Mutating a nanobody against a bacterial DUF2116 zinc-ribbon protein

The starting design is a 126-residue nanobody that lies against a helix, the loop after it and neighboring strands of a bacterial DUF2116 family Zn-ribbon domain-containing protein. Every structure and binding change here is a computer model's prediction, not an experimental observation. Numbering runs sequentially along each chain, without an antibody scheme.

Target: MKGCLECGRELLGRCDKKYCSDGCRNSYNNRVHREEMEESRLINRILNNNRKILKGLIIAGRRSSTLLELSEKGFNFRYSTSFEMKKNRKVVIYCYNYSYIIGSKGIVYVAQKII

Starting nanobody: DVQLVESGGGLVQAGGSLRLSCAASGFTLSRNIIYWGRQAPGKGREWVSGIDGGGGDSAYASSVKGRFTISRDNAKNTLYLQMNNLKPEDTALYYCVKPKDNEDDYQYGEDPAQYWGQGTQVTVSS

Co-folded model of the target and the binder:
């Protein structure tokens, strides 16, 4: 028995029918789209906050921070825009036009990439 | 080549004002964070003030906040430091600094190398 993807009611009619009405079709599609966009917006907020933290350090003349200091400022290490493996296995992590390298002893080196 | 040329220093009495300029070449000022530093006689380098490429964010050392104002003229590719209510402890060589970008700076965990100007001397007499 095949149910409507939105409301779960038994579908009547053609065997390839997915929705009991145009209303359910629109509601399902809108909900799925909203859920995808909400995740994207959450990640963008995290990345923008990370960017502000890195920018603030560099504007203040800092070239490094620590894992602890960044965590206390609300930096979220789970998300980045990209990363790059460099010579000697150095990993440069990017947050838009800013970057950081996690070094030894919890030291984090920060910079702005010129584009 | 990146070049930074400071000017506008001099001798001034306490309470006076000076405006420093930093003419930048070899990069676009509007896309870069740039800052002013200073080095007093016999002392280490001190960060003074920084500004982002768009000019929307700036920061100041506590010792100069409220007295110094950083600004930029992107058309002239020039950074400025307006210094008011100067004190004898502001006596120093003032220089502007551009940090290198990531690709130049990340050679196995080292701090980013910076480009420095030669500096302009500010001497504040009591």
């Amino acid at each position: 028995m095949k149910g409507c993807l939105e409301c779960g009611r038994e579908l009547l009619g053609r065997c390839d029918k997915k929705y009991c009405s145009d209303g359910c079709r629109n509601s399902y599609n809108n909900r799925v789209h909203r859920e995808e966009m909400e995740e994207s917006r959450l990640i963008n907020r995290i990345l923008n906050n990370n960017r502000k933290i890195l920018k603030g350090l560099i504007i203040a003349g800092r070239r490094s921070s620590t894992l602890l200091e960044l965590s206390e400022k609300g930096f979220n290490f789970r998300y980045s825009t990209s990363f790059e493996m460099k010579k000697n296995r150095k990993v440069v992590i990017y947050c838009y036009n800013y970057s950081y390298i996690i070094g030894s002893k919890g030291i984090v080196y920060v910079a702005q990439k010129i584009i | 080549d990146v070049q930074l040329v400071e000017s506008g220093g001099g001798l001034v009495q306490a309470g006076g004002s000076l405006r420093l300029s930093c003419a930048a070449s070899g990069f676009t000022l509007s896309r870069n964070i740039i800052y002013w530093g200073r080095q007093a006689p016999g002392k280490g380098r001190e960060w003074v003030s920084g500004i982002d490429g768009g000019g929307g964010d700036s920061a100041y050392a506590s010792s100069v906040k409220g007295r110094f104002t950083i600004s930029r003229d992107n058309a002239k590719n020039t950074l400025y430091l307006q210094m008011n209510n100067l004190k004898p402890e502001d006596t120093a060589l003032y220089y502007c600094v551009k940090p290198k970008d990531n690709e130049d700076d990340y050679q196995y965990g080292e701090d980013p190398a910076q480009y420095w100007g030669q500096g302009t001397q500010v001497t504040v007499s009591s």

In CDR1, Ile33 rests against target Ile58, Ile59, Tyr98 and Gln112. Tyr35 and framework Trp47 cover the end of the helix around target Gly61, while CDR2 residues Asp52 and Asp57 form salt bridges with target Lys55. CDR3 reaches across the strands and to target Arg63. Each design is made from, and compared with, the baseline, meaning the best design so far.

I33V/Y35E/A59Q ranks far worse than the starting design. The model cannot place it reliably, so only the old contacts offer clues. Valine shortens the side chain lying against target Ile58 and Ile59, and glutamate puts a charge where an aromatic ring met target Gly61. Either could disturb this largely nonpolar patch, though Gln59, replacing a peripheral alanine, may also contribute.

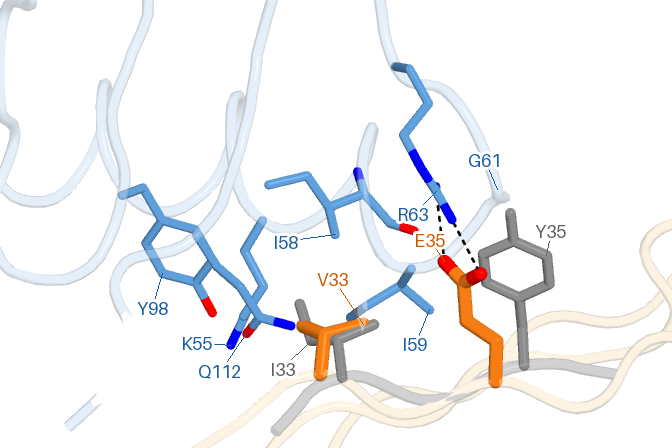
I33V and Y35E near target Ile58, Ile59 and Gly61, with old side chains gray, new ones orange and target residues blue. In every panel, a dashed line is a polar contact in that particular model; the text goes by what most predictions agree on, which may be fewer bonds.

D52T is predicted to bind far worse, and no dependable pose emerges. Asp52 in CDR2 pairs with target Lys55 and lies against target Ile59. Threonine is neutral and branched, so it cannot keep the salt bridge. As the only mutation, it shows that the model is sensitive to this position, probably through the charge.

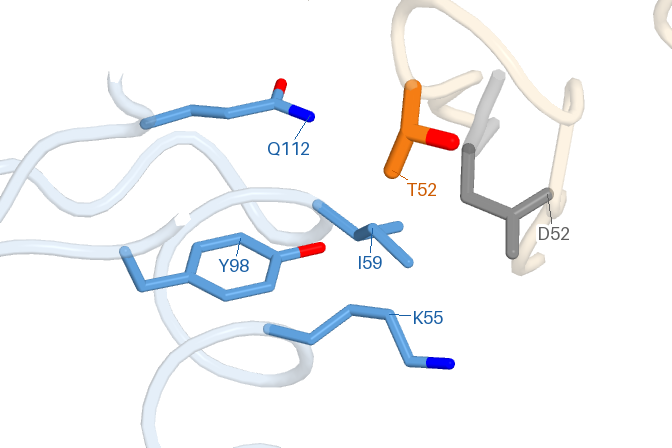
D52T beside target Lys55 and Ile59.

D57H/N102L/Q114P ranks about level with the baseline, which stays. His57 gives up the salt bridge to target Lys55, and Pro114 and Pro112 both loosen their contact with target Arg63. Leu102 exchanges a hydrogen bond to target Ser99 for packing across the strands, including target Ile101, Tyr109 and Ala111. Gains and losses may cancel, but the Asp57 bridge is evidently dispensable in this combination.

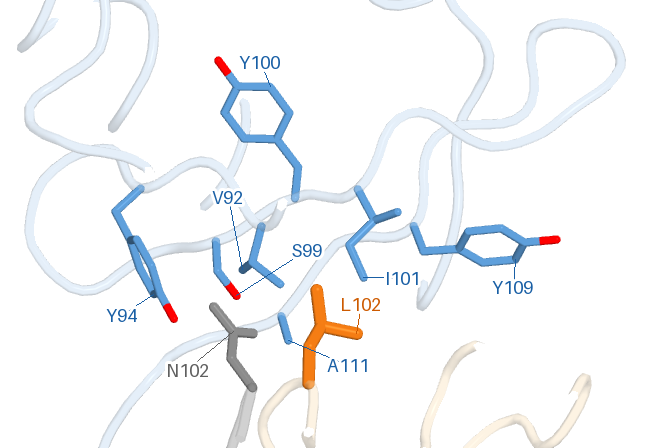
N102L among target Ser99, Ile101, Tyr109 and Ala111.

With A59W/E103Q/P112D the ranking is essentially unchanged, and the baseline is kept. The nanobody adopts a different pose, with Trp59 against target Asn88, Arg89 and Lys90. Glu103 had bridged to target Lys113 while sitting near the like charge of target Glu84; neutral Gln103 instead hydrogen-bonds to target Ser99. Asp112 loses proline's contact with target Arg63. The new contacts bring no net gain.

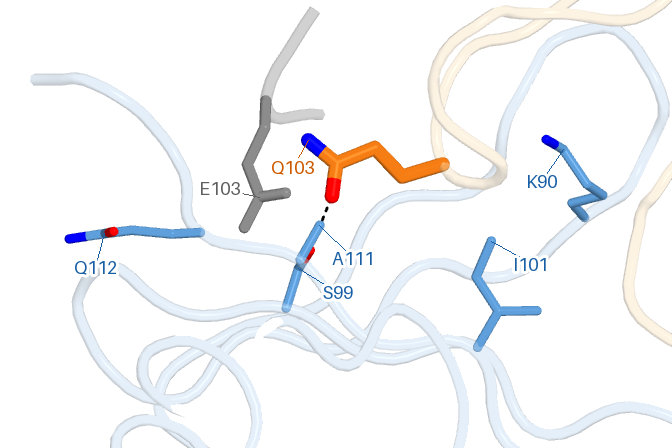
E103Q near target Ser99, Ile101 and Ala111, with the old binder laid onto the new pose.

Y108N scores above the baseline and replaces it. Tyr108 in CDR3 only grazed target Lys90, and Asn108 has no stable target contact, so the benefit seems indirect. The pose shifts: Glu103 moves away from target Glu84 and hydrogen-bonds to target Ser99, while Tyr106 reaches target Arg63. Removing the bulky ring may let CDR3 settle with less charge repulsion.

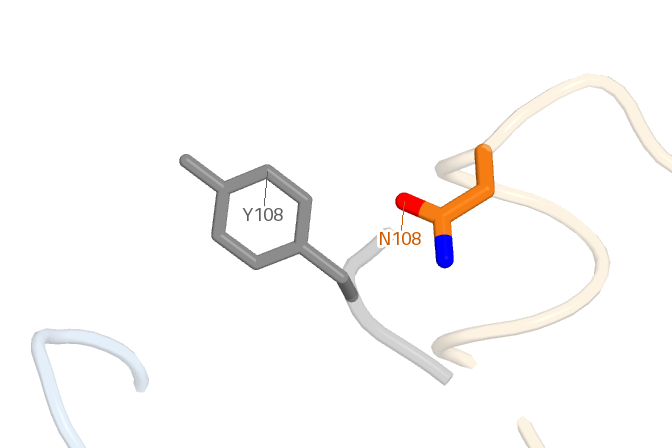
Y108N, with the old binder laid onto the new pose and no target residue close enough to be drawn.

D52V/S58P is far less likely to bind, by the model, which finds no convincing placement. Valine removes the Asp52 salt bridge to target Lys55, as threonine did. Ser58 hardly meets the target, but proline could distort the CDR2 backbone, so the loss cannot be assigned to position 52 alone.

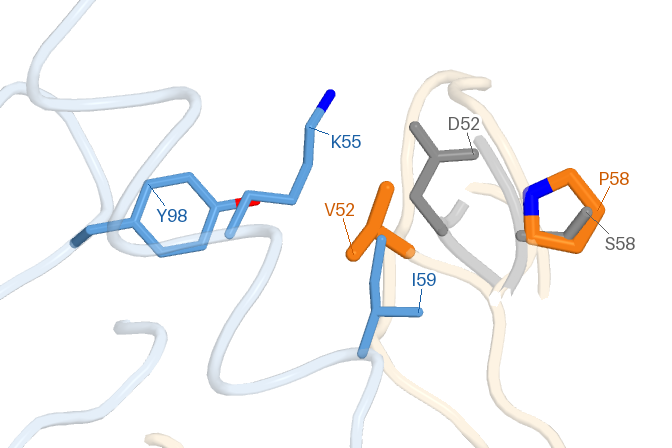
D52V and S58P near target Lys55 and Ile59, with the variant laid onto the earlier design's pose.

D57R/D101S/Q107L ranks far lower, and its pose is uncertain. Arg57 puts a positive charge where aspartate paired with target Lys55, which is plausibly harsher than the histidine tolerated earlier. In CDR3, Asp101 bonded to target Lys113 through its backbone and Gln107 made only glancing contacts, so the effects of replacing them are hard to read.

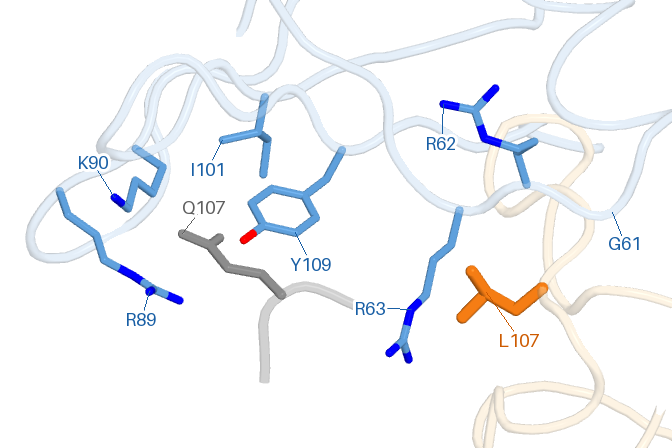
Q107L near target Lys90, Ile101 and Tyr109, with the variant laid onto the earlier design's pose.

I33N/I51S/E103Q scores far below the baseline and yields no trustworthy complex. Asn33 brings a polar amide against target Ile58, Ile59 and Tyr98. Ile51 has little target contact, though serine there might loosen the nanobody's own core. Gln103 cannot keep the salt bridge to target Lys113, but it appeared earlier without a net penalty, which makes the isoleucine replacements likelier causes.

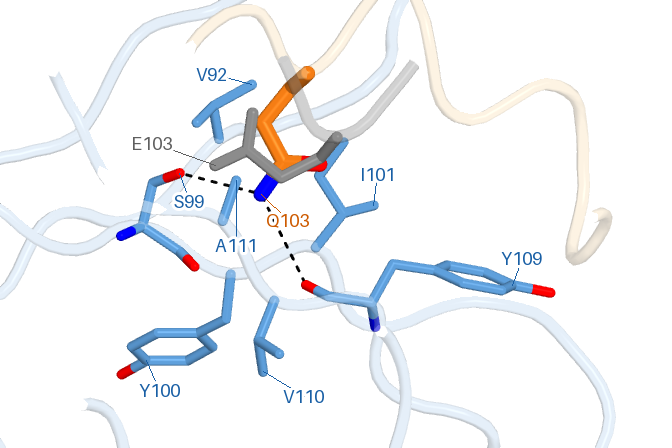
E103Q beside target Ser99, Ile101, Tyr109 and Ala111.

P99I/N102P/Y106S is predicted to bind worse, with no well-defined pose. Pro99 and Asn102 touch the target only lightly, but removing one proline and adding another could reshape CDR3. Ser106 also lacks the ring that lay against target Arg63, Val110 and Ala111. These effects cannot be separated here.

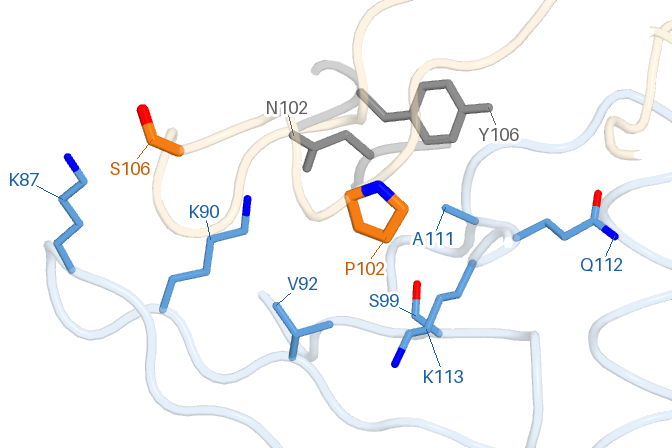
N102P and Y106S near target Lys90, Ala111 and Lys113.

G55E/D101F/Q114Y ranks higher and becomes the baseline, with Asn108 retained. Where Gly55 made no lasting contact, Glu55 forms salt bridges with target Arg51 and Lys55, adding acid opposite the basic side of the helix. Phe101 trades a backbone hydrogen bond to target Lys113 for packing against target Ala111, Gln112 and Ile114, and Tyr114 hydrogen-bonds to target Arg63.

As the pose shifts, Tyr35 gains a hydrogen bond to the backbone of target Ile58, while Trp47 loses its bond to target Ile59 and Glu103 its bond to target Ser99. Each new side chain has a plausible role, and the credit belongs to the set.

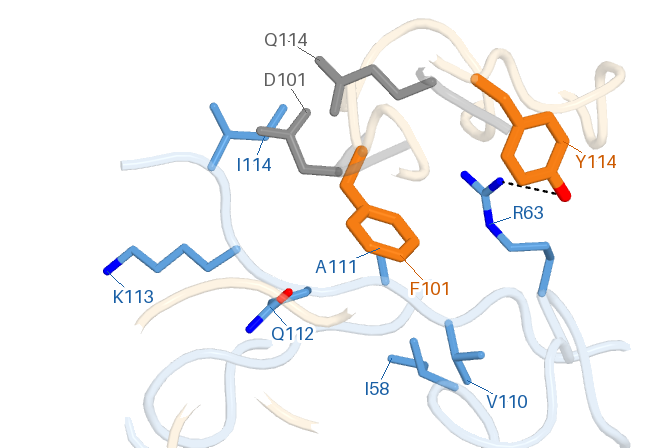
D101F and Q114Y with target Arg63, Ala111, Gln112 and Ile114.

D52M/E55Y ranks far below this baseline, and the model cannot settle on a pose. Both mutations replace CDR2 acids with larger neutral side chains. That leaves only Asp57 of the acidic cluster facing target Arg51 and Lys55, and the lost charge pairing is a likely explanation.

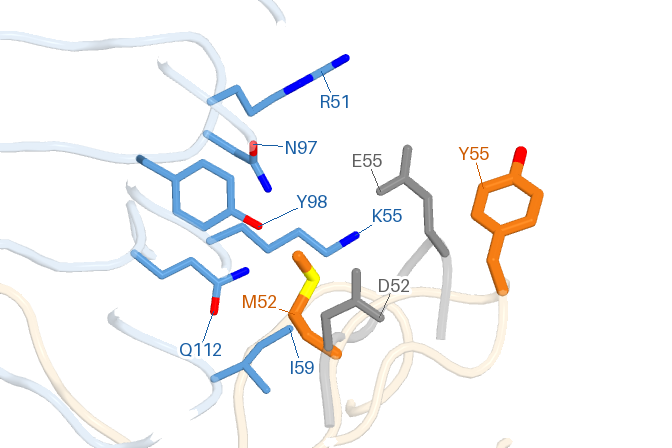
D52M and E55Y opposite target Arg51 and Lys55.

For G50W/E55S, predicted binding is far worse and no reliable arrangement appears. Gly50 sits just off target Ile59, where there may be no room for tryptophan. Ser55 cannot form the glutamate's salt bridges to target Arg51 and Lys55. Crowding, lost charge or both could be responsible.

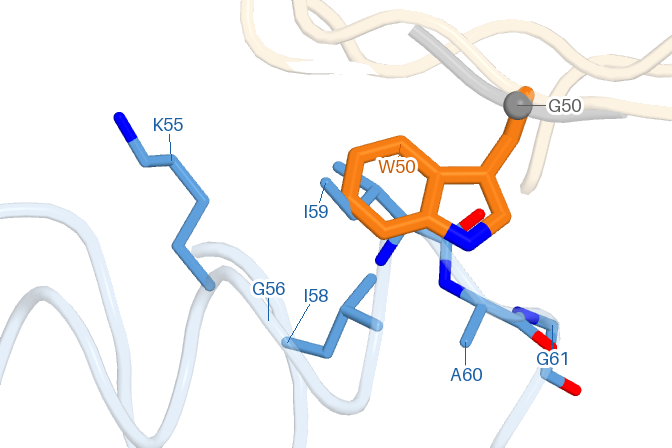
G50W near target Ile58, Ile59 and Ala60, with the variant laid onto the earlier design's pose.

R31K/Y106S is more likely to bind, by the model, and is carried forward as the baseline. Lys31 keeps the hydrogen bond to target Gln112, which uses the nanobody's backbone. Tyr106 had bonded to target Ser99 and covered target Ile101, Tyr109 and Ala111; the smaller Ser106 rests against target Lys90. Asp105 and Glu110 gain contacts with target Val92 and Tyr109, respectively, while Glu103 loses a salt bridge to target Lys86 and Tyr114 its bond to target Arg63.

These exchanges do not clearly explain the gain. Y106S was also part of a lower-ranked design, so its value may depend on the surrounding loop.

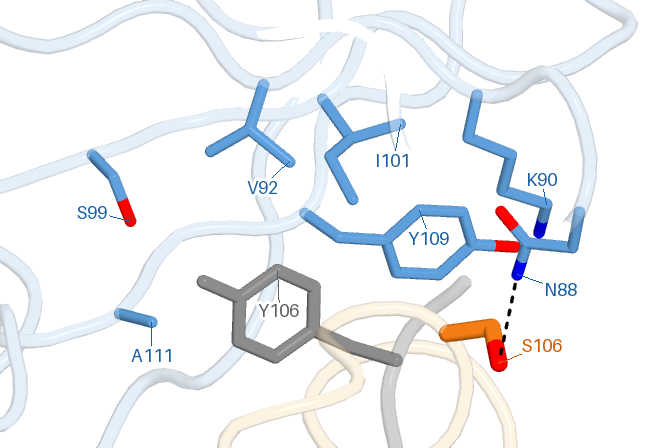
Y106S near target Lys90, Ser99, Ile101 and Tyr109.

K31S/E103V/N108E ranks lower than the baseline. Ser31 and Val103 lose the backbone hydrogen bonds their predecessors made to target Gln112 and Lys86. Glu108 leaves target Arg63 and Ala111 for target Ser104 and Tyr109. Contacts from Tyr35, Asp105 and Ser106 also fall away, suggesting a broader loosening that the new bonds to target Ser104 do not offset.

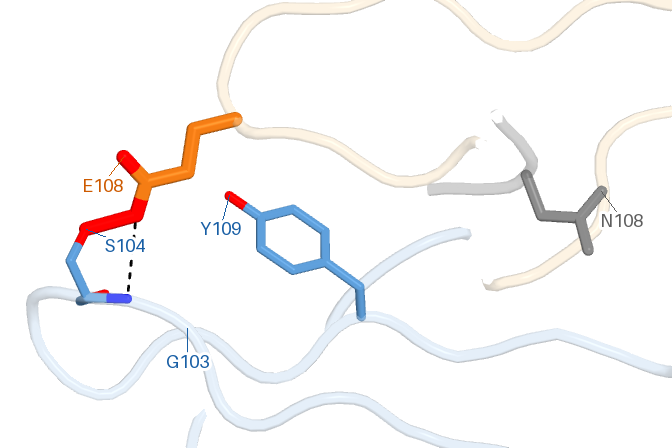
N108E beside target Ser104 and Tyr109, with the old binder laid onto the new pose.

I33L/D57I scores far below the baseline, without a credible pose. Leucine keeps position 33 hydrophobic but changes its shape against target Ile58, Ile59 and Tyr98. Ile57 removes a salt bridge and sets a nonpolar group beside target Lys55. Since histidine was tolerated at 57, poor fit at either site may matter more than the missing charge.

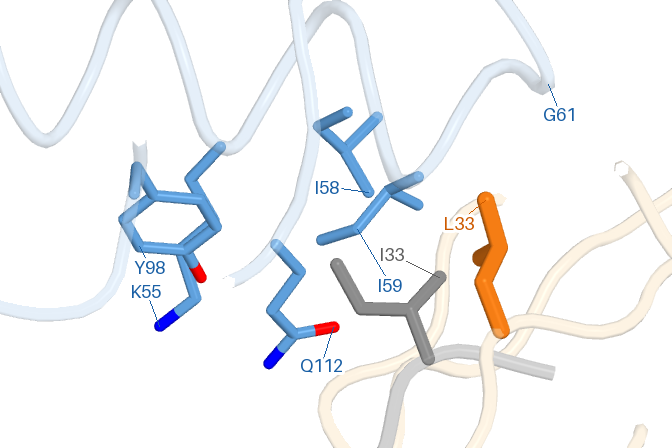
I33L against target Ile58, Ile59 and Tyr98.

E55Y/Y114Q is predicted to bind far worse. The pose shifts, and Tyr55 only brushes target Lys55, with the salt bridges to it and to target Arg51 gone. Gln114 gains a hydrogen bond to target Arg63, but Lys100 and Phe101 lose hold of that residue, and Glu103 returns near target Glu84. The lost charge pairs and renewed repulsion probably outweigh the new bond.

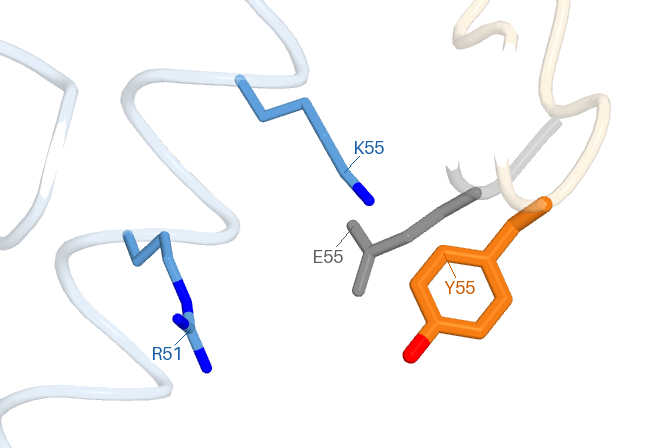
E55Y facing target Arg51 and Lys55.

K31Y/I33W/E55D ranks far worse, and the model offers no firm placement. Trp33 is much bulkier than the isoleucine fitted against target Ile58, Ile59 and Tyr98, and Tyr31 adds another ring near target Gln112. Asp55 keeps the negative charge but has less reach toward target Arg51 and Lys55. With possible crowding in CDR1, this says little about aspartate by itself.

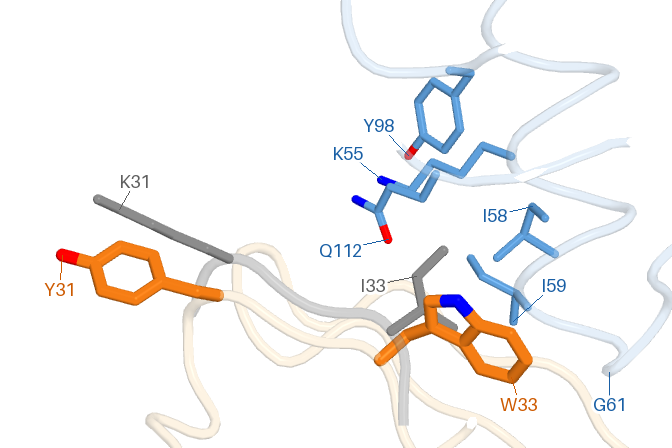
I33W and K31Y near target Ile58, Ile59, Tyr98 and Gln112.

The best design overall carries R31K/G55E/D101F/Y106S/Y108N/Q114Y. It ranks far better than the starting design, and the model is moderately confident of its interface.

Final nanobody: DVQLVESGGGLVQAGGSLRLSCAASGFTLSKNIIYWGRQAPGKGREWVSGIDGGEGDSAYASSVKGRFTISRDNAKNTLYLQMNNLKPEDTALYYCVKPKFNEDDSQNGEDPAYYWGQGTQVTVSS

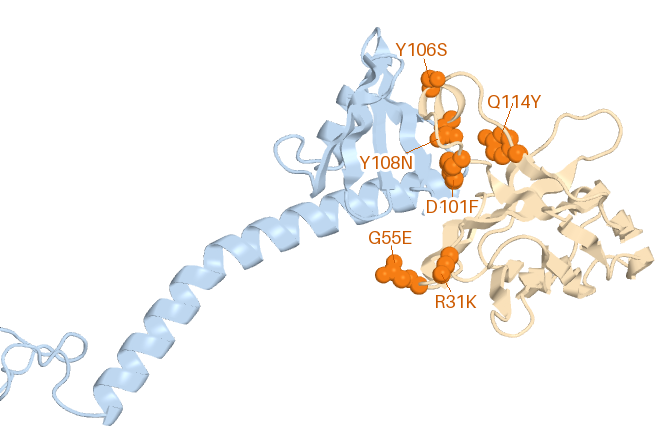
The final complex, with the target pale blue, the nanobody pale orange and side chains that differ from the start as orange spheres.

The predictions favor an acidic CDR2 facing target Arg51 and Lys55. Asp52 has the most direct support, since replacing it alone is very costly. Glu55 arrives in an improved design and every design that replaces it ranks far worse, though always alongside other mutations. Asp57 completes the cluster but seems more negotiable.

Next to these charges, the predictions favor a close nonpolar fit around target Ile58 to Gly61 and Tyr98, supplied by Ile33, Tyr35 and Trp47. No design that replaces Ile33 holds up, although none changes it alone. In CDR3, the favored combination has aromatic Phe101 against target Arg63, Ala111, Gln112 and Ile114, small polar residues at 106 and 108, and Glu110 paired with target Lys90. Backbone hydrogen bonds from Lys100, Asn108 and Ala113 to target Arg63 suggest that loop shape matters as much as side-chain identity.

The modelled results argue against neutralizing positions 52 and 55 or reshaping position 33. More tentatively, they discourage bulk at 50, a positive charge at 57 and an acid held close to target Glu84.